Biochemist: A tryptophan lies in a strand of this site, with a histidine, a leucine and a loop tyrosine among the surrounding residues. The target is the ADP-ribose pyrophosphatase YjhB, a NUDIX protein from Verrucomicrobiaceae, possibly just one domain of it.

Target: MHPHIPTEARLASRVILIDEQDRVLFFRGTEPLTGKTFWLMPGGGLDTGESFEDAARRELYEETGITAPLSTCVWFRRHRHTWNGQDADQFERFFVARTRSTQAISGTNPDSYMSELRWWSLSELIDSTDDFAPRRIAHLLPAILRADFPELPIDCGV

Starting nanobody: QVQLQESGGGLVQSGGSLRLSCAASRNITILNEMGWYRQAPGNQRELVASISRAGIIEYVDSVKGRFTISRDIAENTVYLQMNSLNPEDTAVYYCKGKKSGMIFDIEYWGKGTQVTVSS

Folding the sequences together gives this model.
């Protein structure tokens, strides 16, 4: 049974990109109206006619220069929020990819609201008071690190 | 920031042809989609044709077989070849580009170019 894909939401793909030290790559972003910062995985919206998997591969390459095999979809979320004073409604699917952190990261298409990237270990995620998307990252990540992927995607929450 | 500039509009007789150009200020491969929209007086702006980064093309039914969208990546330009024009095609034609961001899509619009088709 497949999770429902809402017709009214912006569709996006995310990549849980894991290095050889079991760290996950995040980009730091800043909400333009409130100034609040957060960490977000590589990814973005689907192009017309694009599958979630193809969008994940494309966005990963555009933002990091990395090409890597993707898992099946492991997580999804529906996130309604406010961006620059306007309501937004996102539906996201998450895929796992592995790479080496010694590979040079060179994005060719940076968004203006993203300022830095960082590899995060599980222990750092547990100890951090920063805001991550998904907020439950530290709870959800151990299964992904073990490659214990669910038969159906898990709702990872906001 | 991407700036889009249309050209090629004008007055043409019914049955005639025009070619619109949309020059982008930056490499158009950073845009996930580009396209042409039109707006006649009193109407909503409507899609005419679009081309995705992967080359997937869509047309509104009323222009199929008469209009052709294409692009020249080296020139950072998207074209709309309009053949067999009729008075119903009279409108301001706008170039649109879309960049899919990590959180939000960003839309870029040109100022528009007038196409007038006389009977």

With each chain numbered sequentially, without an antibody scheme, how do they meet?

Structural biologist: The binder's CDR3 sets M102 and I103 against target L40 and nearby aromatic residues, including that tryptophan, W83. CDR1 touches the target loop carrying D47 and T48. Every structure here, and every rise, fall or lack of change in binding, is estimated by computation rather than measured.

Biochemist: What does E58Y do in the binder's CDR2?

Structural biologist: It is predicted to boost binding, and the variant becomes the parent sequence. The glutamate only grazes target T48, whereas the tyrosine rests against it, plausibly offering a broader surface for the threonine. Binder K98 also gains a salt bridge with target D47, while binder N32 lets go of that aspartate.

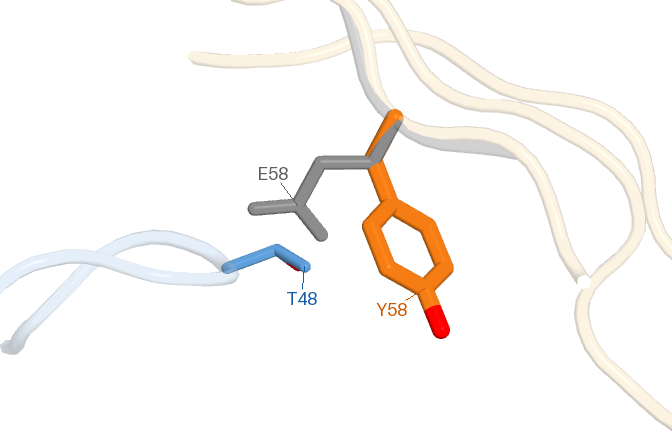
E58Y beside target T48, with the old binder laid onto the new pose, the old side chain gray, the new one orange and target residues blue. Each close-up shows one of several predicted models, with close polar atoms joined by dashes; some don't hold up in repeat predictions, and the text doesn't count them.

Biochemist: And G101D+I103W+F104V, all in CDR3?

Structural biologist: That combination is predicted to diminish binding, so the parent sequence stays. W103 reaches target H81 but loses the isoleucine's backbone hydrogen bonds to Q90 and Y113. D101 bonds to target S112 yet approaches the like-charged E63, and V104 adds contact with Y113. Lost backbone bonds and repulsion could both contribute.

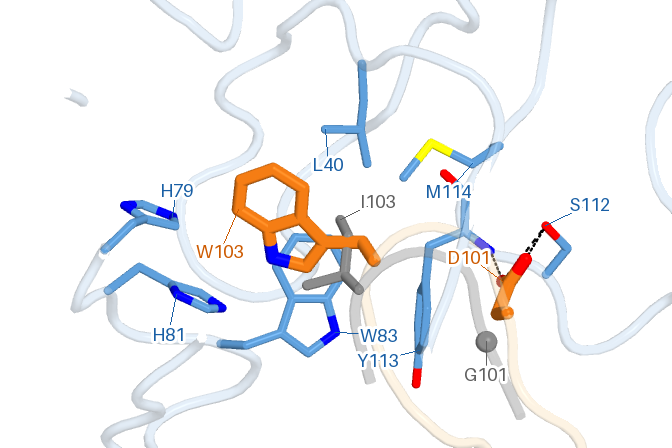
I103W and G101D with target L40, H79, H81, W83, S112, Y113 and M114.

Biochemist: What about I30S+R53K+F104V, one replacement in each CDR?

Structural biologist: Predicted binding gets a boost, and all three enter the parent sequence. Binder position 30 makes no lasting contact either way, and K53 gives up the arginine's salt bridge with target E62. V104 keeps the phenylalanine's contact with target W83 and adds Y113, including a backbone hydrogen bond. The smaller side chain may let CDR3 settle closer, though its contribution isn't isolated.

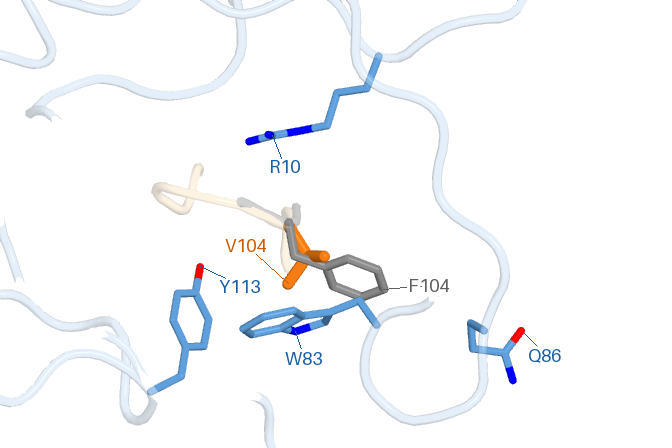
F104V with target R10, W83, Q86 and Y113.

Biochemist: How does M102D+I103F+D105L fare?

Structural biologist: It is predicted to diminish binding sharply, and no reliable arrangement of the complex emerges. In the parent sequence, M102 lies among target F27, L40 and M114, near E63, an unpromising place for a negative charge. Leucine also cannot reproduce D105's salt bridge with target R10, and phenylalanine adds bulk at 103. Any of these could be responsible.

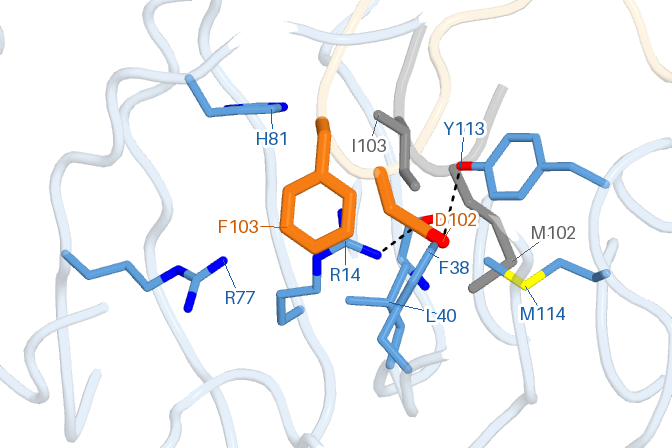
M102D and I103F with target R14, F38, L40, G43, R77, H81, Y113 and M114.

Biochemist: And I103W by itself?

Structural biologist: This replacement is predicted to diminish binding. The tryptophan touches much of the same target surface and adds R14 and H79, but loses M114 and the backbone hydrogen bond to Q90. In this setting, the large ring may fit less comfortably than isoleucine.

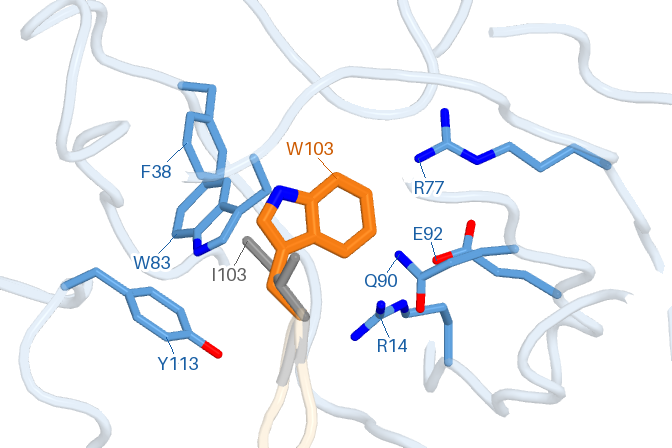
I103W with target R14, F38, R77, W83, Q90, E92 and Y113.

Biochemist: What happens with I56S+K98R+I103W?

Structural biologist: Together they are predicted to boost binding, giving a new parent sequence. The binder repositions, and W103 lies against target L40, H81, W83 and Q90 without the isoleucine's backbone bonds. M102 trades target F27 and P42 for F38. R98 retains the salt bridge to target D47, while CDR2 position 56 remains without a stable contact. Since I103W alone goes the other way, one or both companions apparently matter, perhaps by favoring a placement that accommodates the ring.

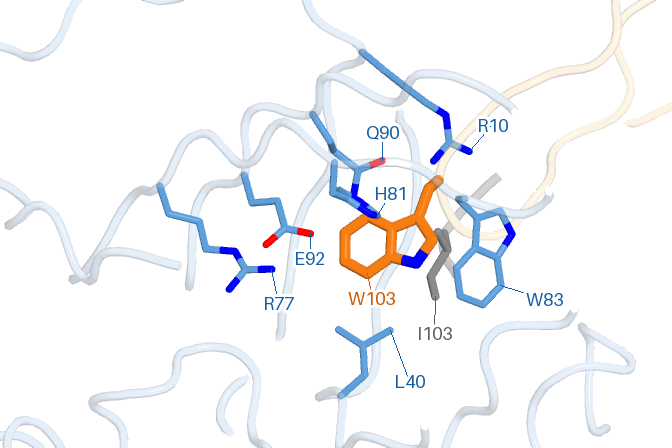
I103W with target R10, L40, R77, H81, W83, Q90 and E92.

Biochemist: Where does S52R+M102V+W103V leave things?

Structural biologist: Predicted binding is greatly diminished. The binder moves, and R52 in CDR2 reaches target D47, T48 and E50, where serine merely brushes D47. Both valines make backbone hydrogen bonds, but V102 touches much less of the target than methionine, and V103 loses H81 and L40. The short side chains may leave the hydrophobic surface poorly filled.

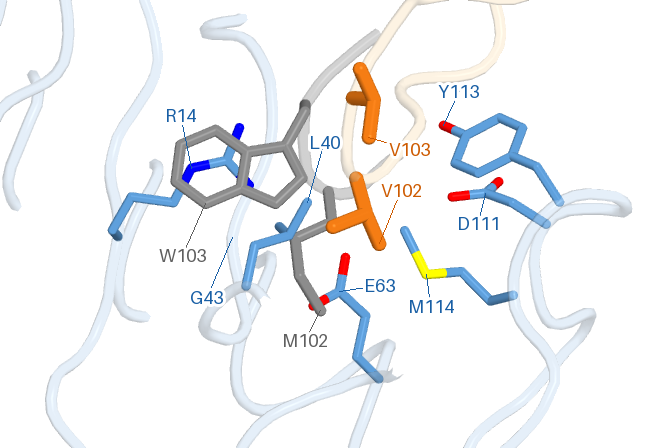
M102V and W103V with target R14, L40, G43, E63, D111, Y113 and M114, the old binder laid onto the new pose.

Biochemist: And S52T+R98Y+G101A?

Structural biologist: The prediction is for strongly diminished binding, with the nanobody's placement uncertain. Tyrosine cannot replace R98's salt bridge to target D47. Alanine might also constrain the backbone where G101 bonds to target R10, and T52 adds a methyl near D47. Their effects can't be separated here.

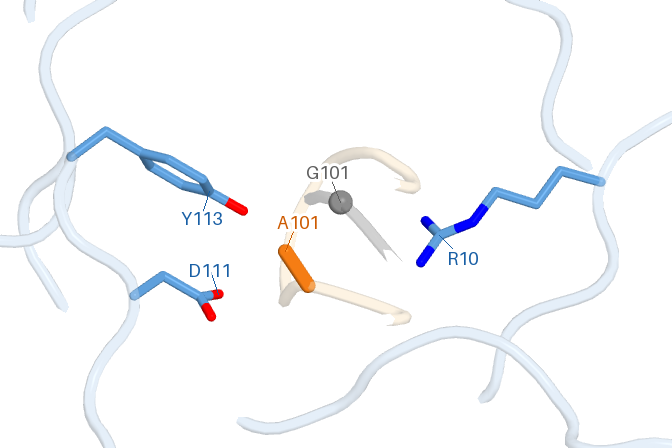
G101A with target R10, D111 and Y113.

Biochemist: What does R98S do alone?

Structural biologist: It is predicted to diminish binding greatly. Serine makes no persistent contact, so the bridge to target D47 disappears. The binder shifts, and M102 leaves target F38 and W83. Binder K99 gains a bridge to target D111, apparently without compensating. I infer that a long, positive side chain at 98 helps hold CDR3 in place.

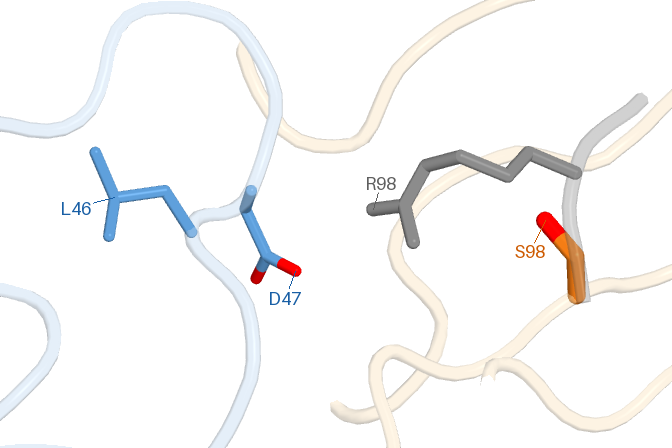
R98S with target L46 and D47.

Biochemist: What about S100R, also in CDR3?

Structural biologist: Predicted binding is essentially unchanged, and the parent sequence keeps serine. That serine only skims target R10, while arginine forms salt bridges with target D47, E59 and E62. It also approaches the positive target R58. Repulsion and the cost of stripping water from charged groups may cancel the gains.

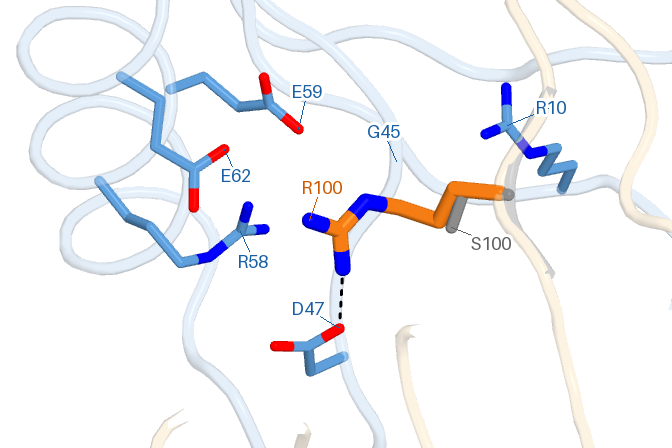
S100R with target R10, G45, D47, R58, E59 and E62.

Biochemist: How does R98Q+M102P+W103I turn out?

Structural biologist: Binding is predicted to diminish steeply. Q98 loses target D47, P102 gives up L40 and M114, and I103 regains backbone bonds but leaves H81. As the binder shifts, its E33 also loses its hydrogen bonds to target T48. Both the CDR3 and CDR1 contacts are disturbed, so no single replacement can be blamed.

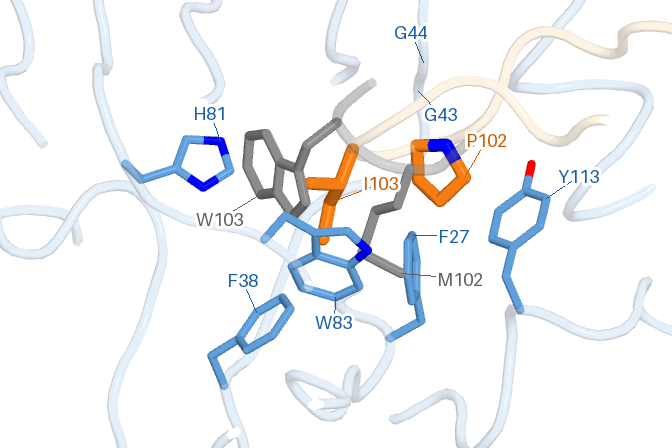
W103I and M102P with target F27, F38, G43, G44, H81, W83 and Y113.

Biochemist: And R98N+V104P?

Structural biologist: This pair is also predicted to diminish binding heavily, and yields no dependable model of the complex. Asparagine lacks the charge and reach that R98 offers target D47, consistent with R98S. Proline could additionally distort CDR3 where V104 now touches target A88.

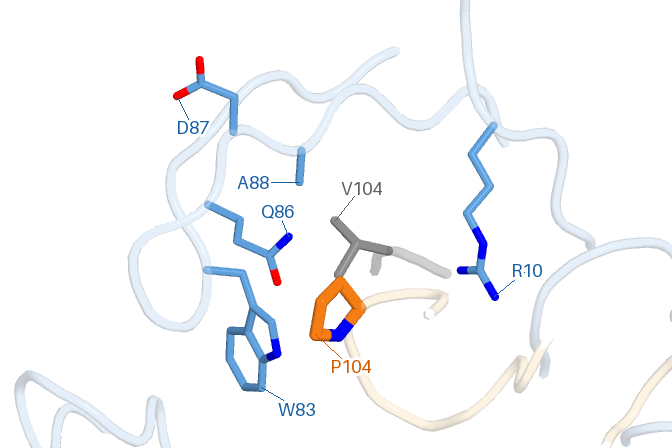
V104P with target R10, W83, Q86, D87 and A88, the variant laid onto the earlier design's pose.

Biochemist: What is the effect of E33K in CDR1?

Structural biologist: It is predicted to diminish binding drastically, leaving the docking unresolved. Binder E33 sits near the like-charged target D47, so a charge reversal might look attractive. But the glutamate hydrogen-bonds to both the backbone and side chain of target T48. Lysine cannot accept those bonds, which probably matter more than the repulsion.

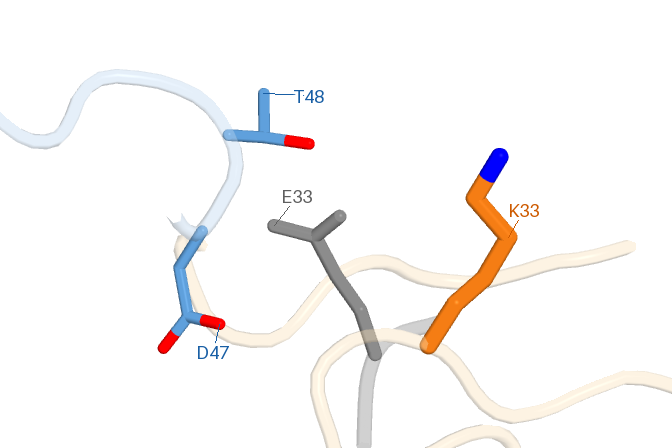
E33K with target D47 and T48.

Biochemist: What about S50T+W103Q+V104K?

Structural biologist: Predicted binding diminishes, though less severely. T50 in CDR2 touches target T48 just as serine does. Q103 hydrogen-bonds to target H81 but loses L40 and Q90, while K104 adds Q86 and the backbone of D87. These polar contacts may not make up for the tryptophan's broad face.

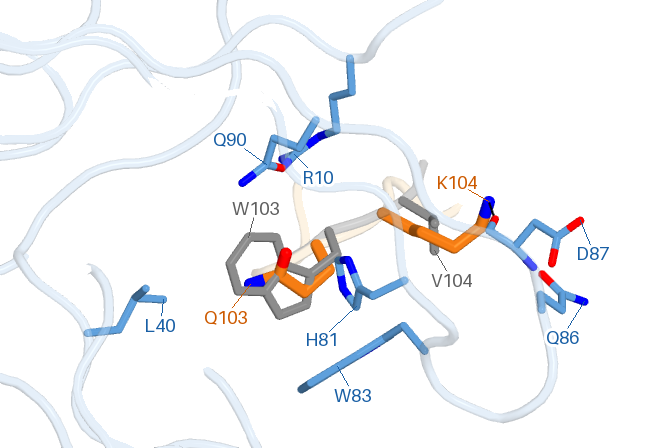
W103Q and V104K with target R10, L40, H81, W83, Q86, D87 and Q90.

Biochemist: And Y58T+M102K+V104L?

Structural biologist: The variant is predicted to diminish binding substantially, and its orientation on the target can't be trusted. Threonine removes the ring that covers target T48 and G49, and lysine puts a charge where M102 meets target F38, L40 and W83. Either could be costly, and the larger leucine near target A88 can't be judged separately.

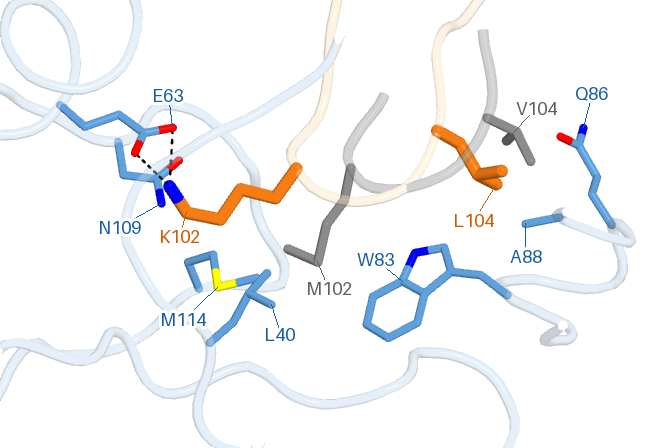
M102K and V104L with target L40, E63, W83, Q86, A88, N109 and M114.

Biochemist: How does S50Y compare with the parent sequence?

Structural biologist: It is predicted to diminish binding by a wide margin. Tyrosine still touches target T48, but the binder is displaced: its Y58 loses target G49, and its M102 loses F38 and the backbone bond to R10. There may simply be too little room for a ring at position 50.

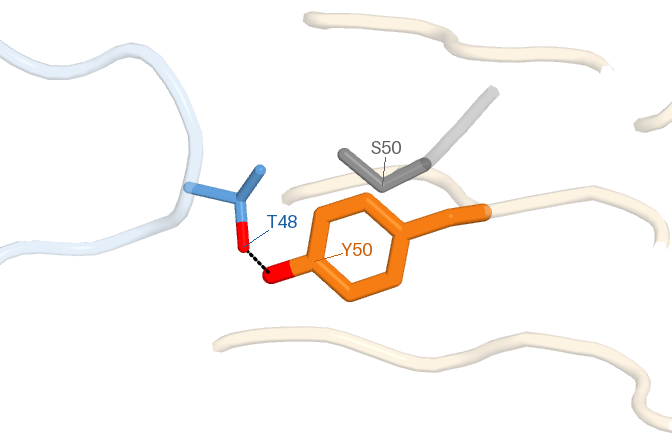
S50Y beside target T48.

Biochemist: What comes of E33Y+Y58S+M102W?

Structural biologist: Modelled binding is severely diminished, with no credible placement for the nanobody. The variant removes the binder's carboxylate and ring that both engage target T48, and substitutes a rigid indole for the flexible M102. Weakening that loop contact and crowding the surface around target L40 are both plausible explanations.

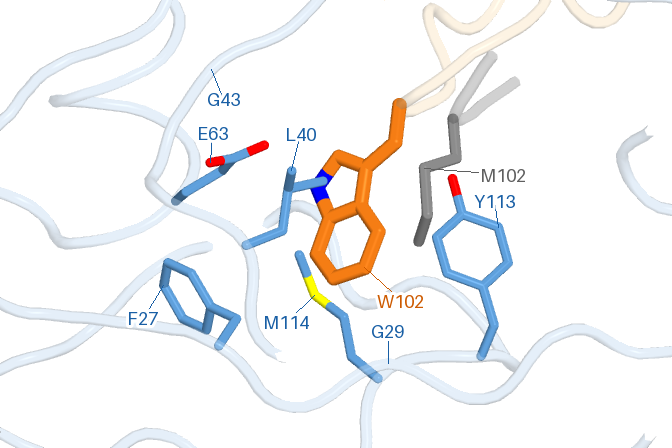
M102W with target F27, G29, L40, G43, E63, Y113 and M114.

Biochemist: And K53R+G101D?

Structural biologist: The pair is predicted to boost binding and is carried forward. Where K53 has no stable partner, R53 forms a salt bridge with target D111, rather than its original partner E62. D101 exchanges the glycine's backbone bond to target R10 for one to W83 and leans against Y113, while binder S100 now bonds to R10. Unlike in G101D+I103W+F104V, the aspartate shows no close approach to target E63. Either replacement, or both, could supply the gain.

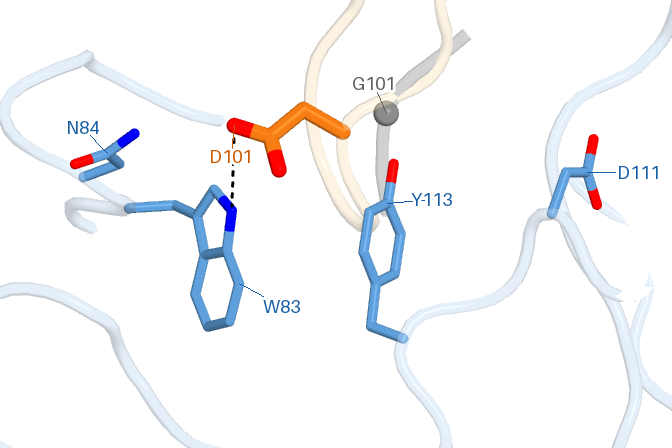
G101D with target W83, N84, D111 and Y113.

Biochemist: Which sequence comes out best overall?

Structural biologist: That one, carrying I30S+I56S+E58Y+K98R+G101D+I103W+F104V relative to the start, with R53 restored. It is predicted to bind far better than the starting nanobody, and its interface is modelled with confidence.

Final nanobody: QVQLQESGGGLVQSGGSLRLSCAASRNITSLNEMGWYRQAPGNQRELVASISRAGSIYYVDSVKGRFTISRDIAENTVYLQMNSLNPEDTAVYYCKGRKSDMWVDIEYWGKGTQVTVSS

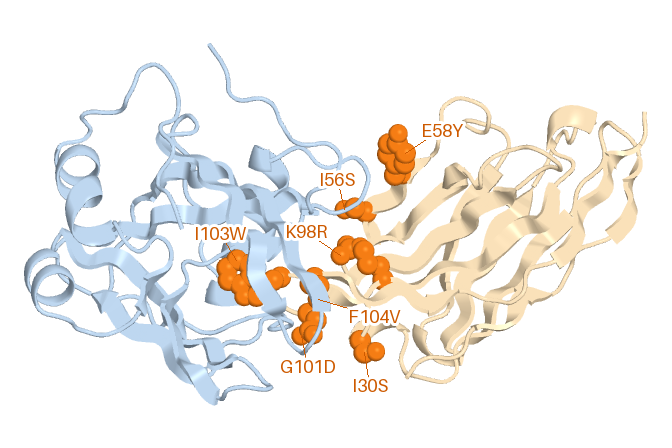
The whole final complex, with the target pale blue, the binder pale orange and side chains that differ from the start as orange spheres.

Biochemist: So what does this target want from a binder?

Structural biologist: The predictions favor engaging two regions together. At the target's D47 to G49 loop, they favor a hydrogen-bond acceptor at binder position 33, a long positive side chain at 98, an aromatic ring at 58 and a small residue at 50. Single replacements support each of these.

Around target L40, H81, W83 and Y113, they favor a flexible hydrophobic methionine at binder position 102, although it is never replaced alone. Tryptophan suits 103 only in the right context, here alongside S56 and R98, with a compact valine at 104. At the edges, binder R53 pairs with target D111 and binder D105 with target R10, while D101 lies against target Y113.

The predictions argue against reversing the charge at 33, removing it at 98 or adding a ring at 50, and less directly against charged, short or bulky residues at 102. Extra salt bridges, as at 100, bring no automatic gain in predicted binding.